# Editing a minibinder against MraZ

The target was the transcriptional regulator MraZ from Chloroflexota.

Target sequence: MFVGRTEHVLDSKGRLTIPSRYRTALAPGGMVTRGMGDYLIVLPLSEWQGLAERLQDKPMLTDLAIGELRRWLYAEAADVELDTQGRFILPPDLRAFASITDSVTVAGVGTHLELWAPTLWQDRRAHLMQDNEMTSLFRALSI

Starting binder: SLVEGIKSFRELLEAARRFLREIREAAREDGDDSPDFRQFLRLFRMFLRNVRRRAERGDEDEEVLQAYLSVFEKFIRNFERRRRRARRRRAAQ

The predicted pose of the binder on its target:
């Protein structure tokens, strides 16, 4: 279970230290790629395998839509292989996509991690607090 | 099953190497060179590298080993599912 938020600083080689509570799930490997906004997602191999199966089994999506989604997710994806200290190199191109320079907000979102530039995380949070969409979603879940 | 009885990273490495040989043989028999198969193989090779590193290090943390075994079981299931789809397509032709 990926939950909570922590703040990290990339080292001089661009390595991100994964919080220790997530290292068992990511130890066999993972993938990092672009999210649906200016952030990155880190999926353990178990979740990435499930994503690939779901993309093959979505009969309501057109071949064109599936192709665009695969292109978005797969073409820029990079391997996540943790070293003995729980670190992996965050590729420069992905850092540029997410506007990450030296600091990273790591957010657990249930099945995976999101990686954000800290200022963009704060902007997104502030925007959600002003938008009634979150209230409507809570009511839809009866909470 | 391939994961039954595996108690160490050395045993997992050996089982994973055998499975890689099975994957390659099946792909030749089925003529499978699709982008989805290439992605599956790339991910399995990454998994195999991580197993090898653990085996070389001598790290025998049981919780970590179980996480690897779970991932390996998923690779096996996904491969078997893929093969069943390929057989169904040939039978329908």
């Amino acid at each position: 279970m990926f939950v909570g938020r922590t703040e990290h600083v990339l080292d001089s080689k661009g390595r991100l230290t994964i919080p220790s509570r997530y290292r068992t799930a990511l130890a066999p490997g993972g993938m990092v790629t672009r999210g649906m906004g200016d952030y990155l997602i880190v999926l353990p191999l178990s979740e990435w395998q499930g994503l690939a199966e779901r993309l093959q089994d979505k009969p309501m999506l057109t071949d064109l839509a599936i192709g665009e989604l695969r292109r978005w997710l797969y073409a820029e994806a990079a391997d996540v292989e943790l070293d003995t200290q729980g670190r992996f190199i965050l590729p420069p191109d992905l850092r540029a996509f997410a506007s990450i320079t030296d600091s990273v907000t790591v957010a657990g979102v249930g099945t995976h991690l999101e990686l954000w530039a800290p200022t963009l995380w704060q902007d997104r949070r502030a925007h959600l607090m002003q938008d009634n969409e979150m209230t409507s979603l809570f009511r839809a879940l009866s909470i | 099953s391939l994961v039954e009885g595996i108690k160490s990273f050395r045993e997992l490495l050996e089982a994973a190497r055998r499975f890689l040989r099975e994957i390659r043989e099946a792909a030749r028999e089925d003529g499978d060179d699709s982008p989805d198969f290439r992605q599956f193989l790339r991910l399995f090779r990454m998994f195999l590298r991580n197993v090898r590193r653990r085996a070389e290090r001598g790290d025998e943390d049981e919780e970590v080993l179980q996480a690897y075994l779970s991932v390996f079981e998923k690779f096996i299931r996904n491969f078997e599912r893929r093969r069943r789809r390929a057989r169904r397509r040939r039978a329908a032709q």

All structures here were modeled, so every effect on binding is a prediction rather than a measurement.

## Step 1: F75V

F75V, in the binder's third helix, came out far behind in the prediction against the incumbent (the best design so far, here the starting sequence). Phenylalanine had rested against the target's L45 and Q49, whereas valine reached only Q49. Binder M46 also lost target L45, and binder R49 lost its salt bridge to target D79. New contacts from binder F40 and M46 did not compensate, suggesting that the ring helped seat the binder over L45.

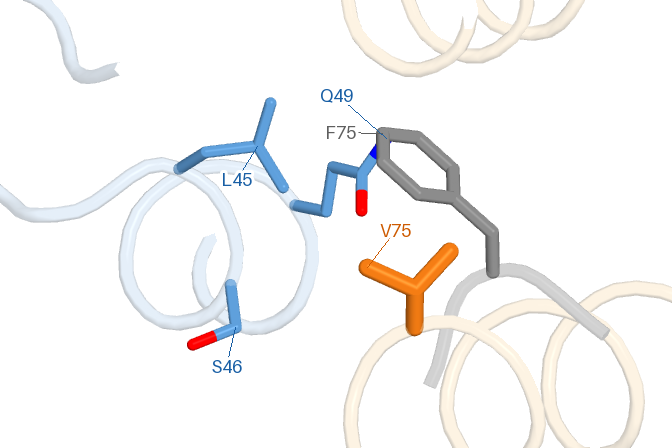
F75V beside target L45, S46 and Q49, with the old side chain gray, the new one orange and target residues blue. Only one of the repeated predictions is pictured each time, with dashes for its possible hydrogen bonds; the text goes by what most predictions agree on, which may be fewer bonds.

## Step 2: R49F

R49F, in the second helix, fell far behind in the prediction. Arginine had formed salt bridges with the target's D79 and E81, while phenylalanine only grazed E81. Binder R53, one turn along, lost its bridge to E81 too. An uncharged ring offers little to carboxylates, so the lost charge pairing was the likely cause.

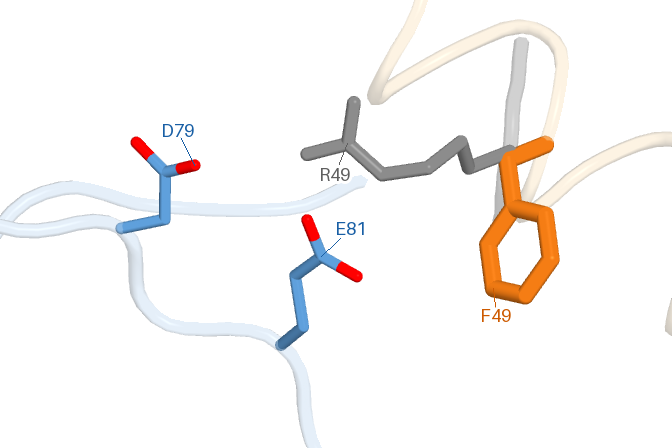
R49F with target D79 and E81.

## Step 3: V64I

The prediction put V64I level with the incumbent, which stayed in place. Valine and isoleucine alike only brushed the target's T24 and A27 from the third helix, so the extra carbon apparently found little to fill. Binder F47 lost contact with target L45 at no evident cost.

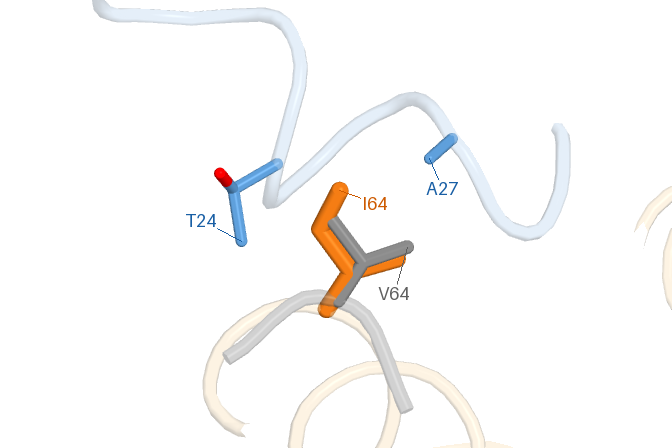
V64I near target T24 and A27.

## Step 4: R81K

R81K also came out even in the prediction and was not kept. The arginine, in the third helix, had paired with target E53, but lysine found no lasting partner. Binder K74 gained a hydrogen bond to the backbone of target S46, while binder F47 and E63 lost some packing. The salt bridge seemed dispensable, perhaps because binder R85 also served E53.

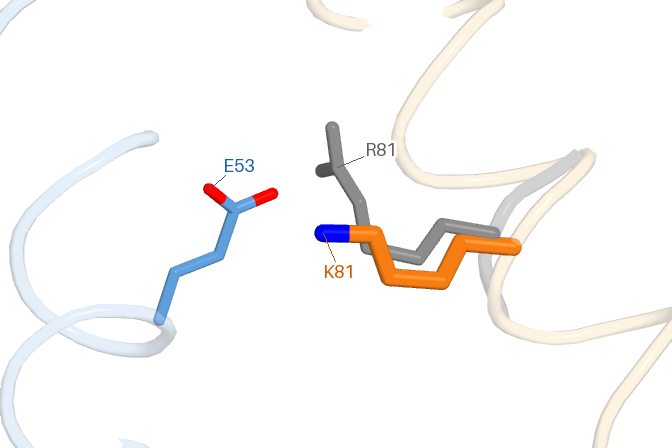
R81K with target E53.

## Step 5: F47R + F75N + R85L

F47R + F75N + R85L finished far behind in the prediction, without a reliable bound arrangement. In the incumbent, binder F47 and F75 had covered target L45 from the second and third helices, and R85 had bonded to target E53 and Q56. The edits put polar groups at a hydrophobic patch and removed a charge facing an acid. Each change could have hurt, but their shares could not be separated.

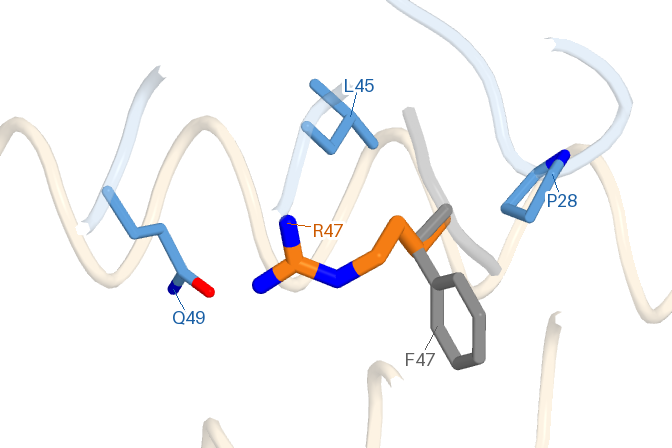
F47R with target P28, L45 and Q49.

## Step 6: F75N + N78D + R85M

This set of third-helix edits, F75N + N78D + R85M, landed far behind in the prediction. Binder N75 hydrogen-bonded to target Q49 but gave up the packing on L45. Position 78, previously a marginal contact, now placed a negative charge near target E53, and M85 kept neither of arginine's bonds to E53 and Q56. Lost hydrophobic cover and less favorable charges plausibly acted together.

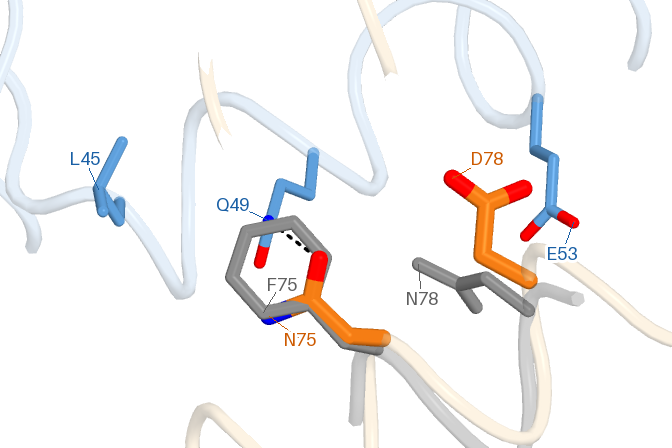
F75N and N78D with target L45, Q49 and E53.

## Step 7: F47L + R53E + A67Y

With F47L + R53E + A67Y, the design came out far behind in the prediction. Binder Y67 extended alanine's contact with target T24 to A25 and P28, and hydrogen-bonded to the A25 backbone. However, L47 retained target P28 without L45, and reversing the charge at binder position 53 removed its bridge to target E81. Binder R49 also lost target D79. The added contacts apparently could not offset these losses, though no edit was isolated.

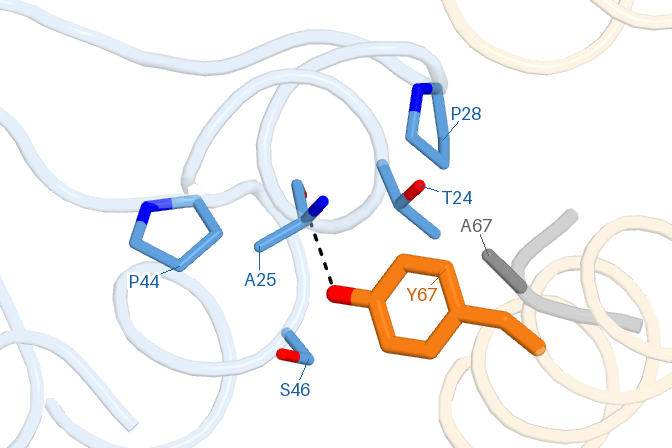
A67Y with target T24, A25, P28, P44 and S46.

## Step 8: Q39E

Q39E neither gained nor lost ground in the prediction and was set aside. Glutamine, in the second helix, had skimmed the target's W48 and Y74, and glutamate skimmed only W48. Binder L43 and F47 slipped off target L45 without an evident penalty. Position 39 was probably too peripheral for the new charge to matter.

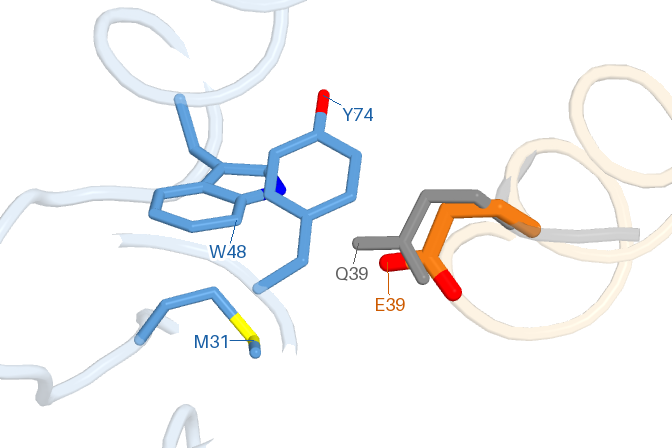
Q39E near target M31, W48 and Y74.

## Step 9: K74Q

K74Q came out ahead in the prediction and became the incumbent. Lysine, in the third helix, had simply leaned on target S46. Glutamine kept that contact, packed against target Q49, and hydrogen-bonded to both Q49 and the S46 backbone. Binder N78 also bonded to Q49, and binder R42 to the backbone of target A77, while binder A67 lost its packing on T24. An amide can both donate and accept hydrogen bonds, which probably suited this uncharged polar patch.

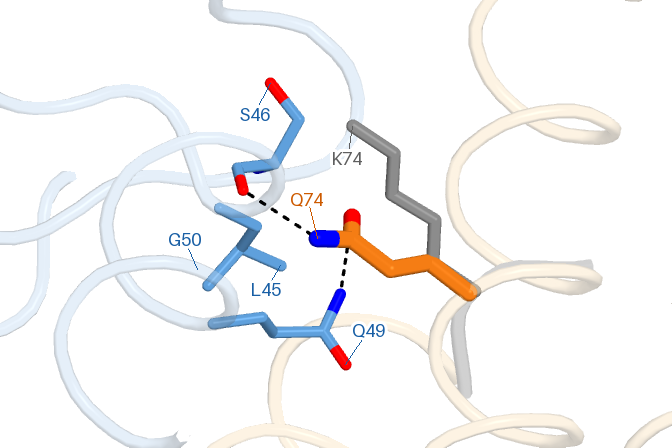
K74Q with target L45, S46, Q49 and G50.

## Step 10: R49E

R49E fell behind the new incumbent in the prediction. The salt bridges to target D79 and E81 vanished, glutamate made no sustained contact, and binder R42 lost its bond to target A77. Since both an aromatic and an acidic replacement had lost ground, the simplest inference was that position 49 needed arginine's positive charge.

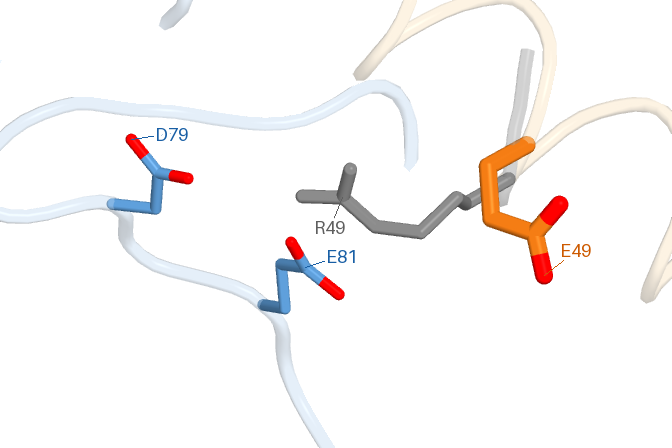
R49E with target D79 and E81.

## Step 11: E63P + Y68D + N78H

The prediction placed E63P + Y68D + N78H far behind, and the binder had no dependable placement. All these edits lay in the third helix. Binder E63 had touched target T24, Y68 had covered A27 and P28, and N78 had bonded to Q49. Proline may have distorted the helix, aspartate lacked a ring for packing, and histidine changed the hydrogen-bonding geometry. Which mattered most remained unknown.

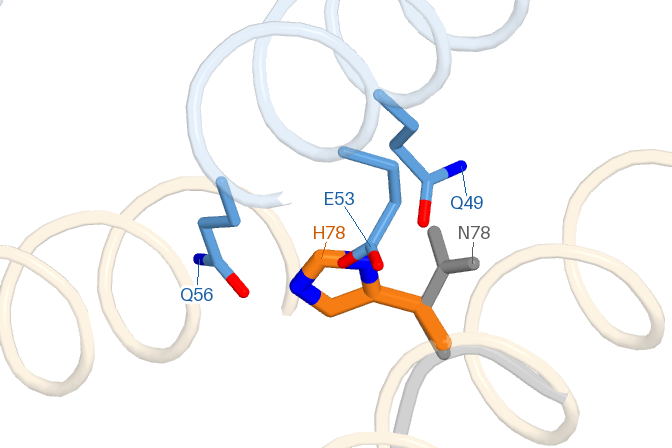
N78H laid onto the earlier design's pose, with target Q49, E53 and Q56.

## Step 12: N50T

N50T drew level in the prediction and was not adopted at this step. Like asparagine, threonine in the second helix packed against target P28 and hydrogen-bonded to its backbone. Binder R42's bond to target A77 disappeared with little consequence. Either small hydrogen-bond donor seemed adequate here.

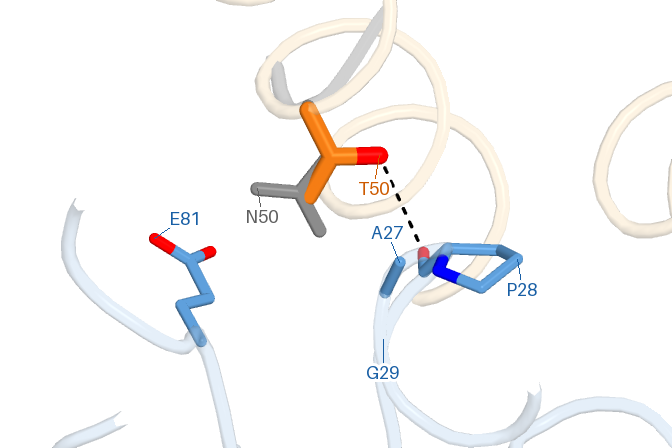
N50T with target A27, P28, G29 and E81.

## Step 13: E63A

Trimming a side chain with E63A left the design about even in the prediction, and the incumbent stood. Glutamate had rested on target T24, which alanine scarcely reached. That contact, at the edge of the interface, apparently contributed little.

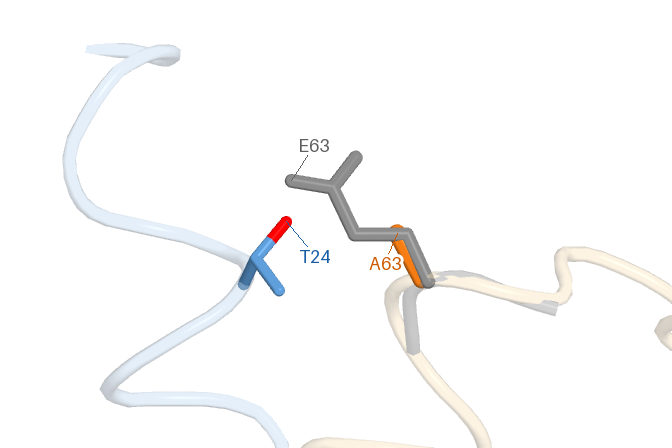
E63A beside target T24.

## Step 14: M46L

M46L tied with the incumbent in the prediction and was not carried forward. Methionine, in the second helix, had lain against the target's L45, D79 and E81. Leucine kept the acidic neighbors and exchanged L45 for G29. The site seemed to accept either of these similarly sized hydrophobic side chains.

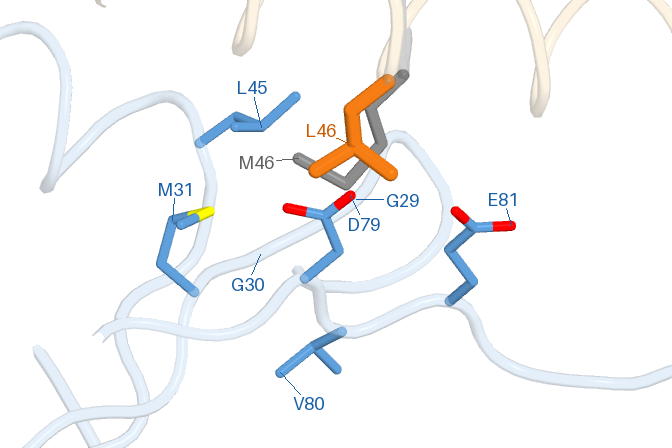
M46L among target G29, G30, M31, L45, D79, V80 and E81.

## Step 15: F47I + E63M + Q74D

F47I + E63M + Q74D came out far behind in the prediction. Binder I47 preserved the contacts with target P28 and L45, and M63 merely grazed T24. The shorter, charged D74 lost glutamine's hydrogen bonds to target S46 and Q49. Elsewhere, binder A67 gained packing, but L43 lost target M31, R49 lost D79, and R42 lost A77. Position 74 was a reasonable suspect, although the combination left that unproven.

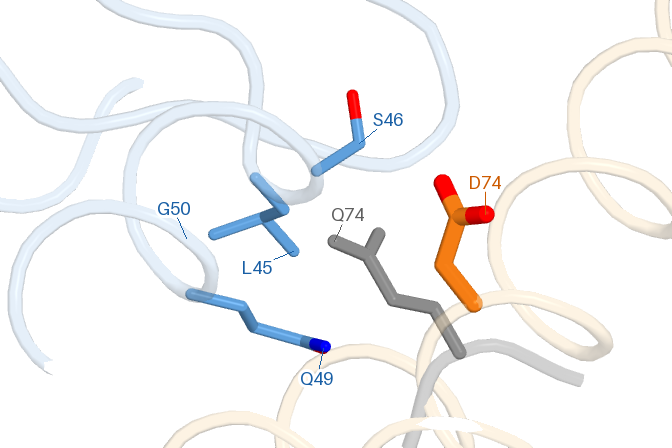
Q74D with target L45, S46, Q49 and G50.

## Step 16: K7E + N50T + Y68H

K7E + N50T + Y68H moved ahead in the prediction and became the incumbent, retaining Q74. Binder position 7, in a loop, had no stable target contact before or after. T50 reproduced asparagine's interactions with target P28. H68 still packed on target A27 and P28 but lost tyrosine's bond to the A27 backbone. Binder R82 gained a salt bridge to target E53, while R42 lost its bond to A77.

The new bridge may have helped, but the edited residues' own contacts did not explain the gain. N50T alone had been neutral, and neither other edit was tested separately.

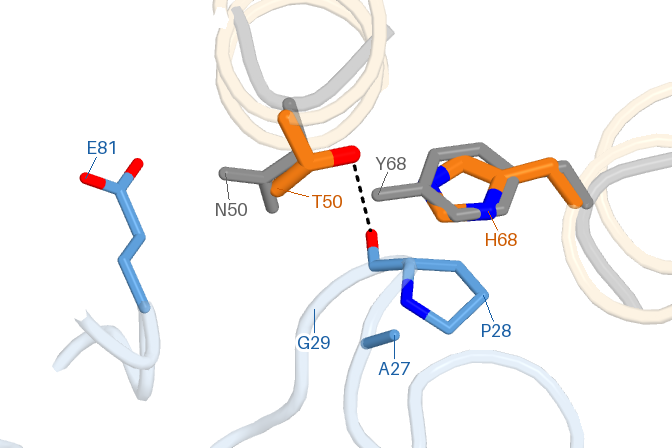
N50T and Y68H with target A27, P28, G29 and E81.

## Step 17: V64I + A67D + R81Q

Against this incumbent, V64I + A67D + R81Q ended far behind in the prediction, and the model could not place it with confidence. Binder V64 and A67 had lightly touched the target around T24, and R81 had paired with target E53. Earlier, both V64I and the loss of that bridge through R81K had been tolerated. This cast suspicion on an aspartate near target T24 and P28, although glutamine's lack of charge or the combination could also have been responsible.

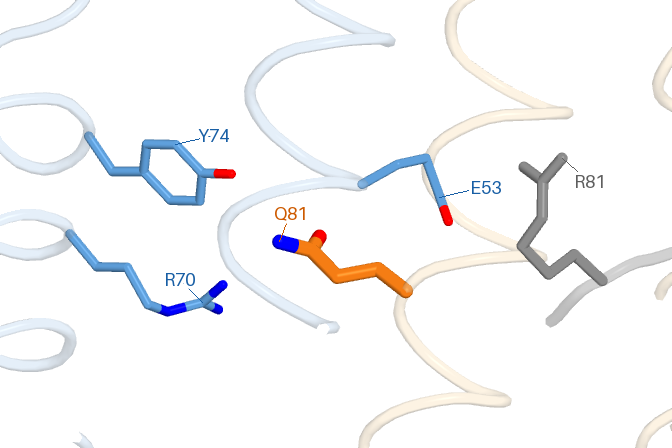
R81Q laid onto the earlier design's pose, with target E53, R70 and Y74.

## Step 18: T50F + E63Y + F75Y

The aromatic substitutions T50F + E63Y + F75Y trailed far behind in the prediction and yielded no trustworthy complex. Phenylalanine could not supply binder T50's side-chain hydrogen bond to target P28, and its bulk may have crowded that loop. Y63 enlarged a marginal contact with target T24, and Y75 added a hydroxyl to the ring that had covered target L45. The result could not be assigned to any one edit.

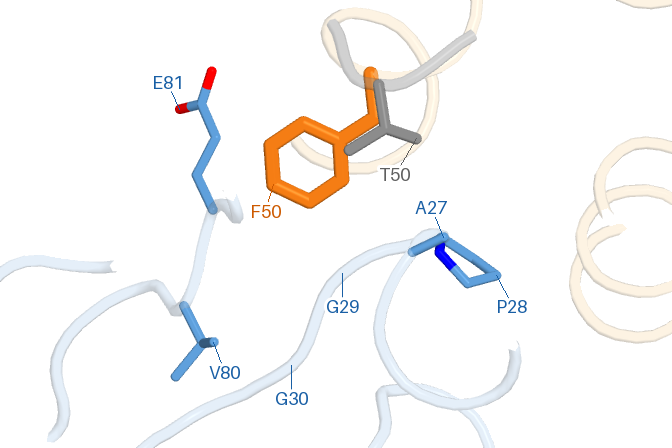
T50F with target A27, P28, G29, G30, V80 and E81.

## Step 19: Q74L

Q74L came out behind in the prediction, so glutamine stayed. Leucine still packed on target S46 but made no hydrogen bonds and lost target Q49. Binder N78's bond to Q49 and R82's bridge to target E53 went as well. Because leucine is close to glutamine in size, this supported the inference that the amide's hydrogen bonds mattered more than its bulk.

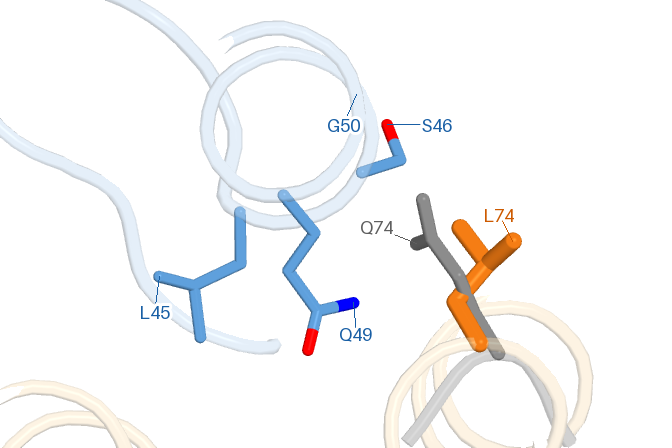
Q74L with target L45, S46, Q49 and G50.

## The final design

The best design was the incumbent from step 16, carrying K7E + N50T + Y68H + K74Q. It came out ahead of the starting binder in the prediction, with a confidently modeled interface.

Final binder: SLVEGIESFRELLEAARRFLREIREAAREDGDDSPDFRQFLRLFRMFLRTVRRRAERGDEDEEVLQAHLSVFEQFIRNFERRRRRARRRRAAQ

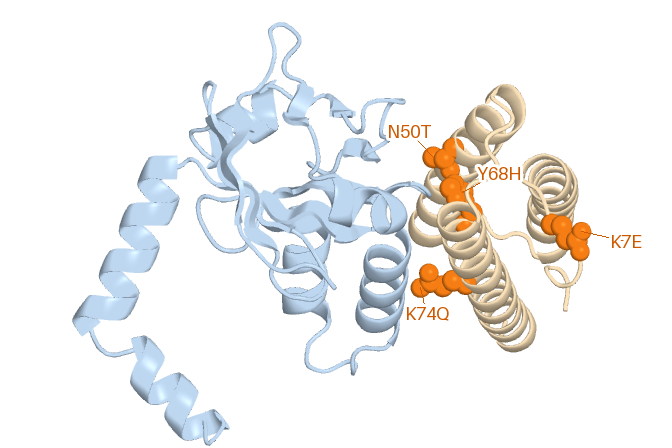
The final complex, with the target pale blue, the binder pale orange and side chains that differ from the start as orange spheres.

## What the predictions favor against MraZ

The predictions favored hydrophobic cover over the target's P28, M31, L45 and W48, supplied by binder L43, M46, F47, V71 and F75. Phenylalanine at 75 had the clearest support, while position 46 also accepted leucine. Around target P28, they favored a small hydrogen-bond donor at binder position 50 (asparagine or threonine), and the leading designs kept a ring at 68 (tyrosine or histidine).

Beside this patch, the target's S46 and Q49 were best served by glutamine at binder position 74, accompanied by N78. The acidic flanks called for positive charge. Binder R42, R49 and R53 met target D79 and E81, with R49 especially sensitive to replacement. Binder R81, R82 and R85 met target E53, although R81 could become lysine. Binder D36 supplied the opposite pairing with target R70.

The predictions argued against shrinking F75, removing the positive charge at 49, or replacing the amide at 74 with a hydrophobic group. Less certainly, since the evidence came from combined edits, they discouraged acids facing target E53 or E81, charges against the P28 and L45 patch, bulk at binder position 50, and proline in the third helix. Single edits at the peripheral binder positions 39, 63 and 64 made little predicted difference.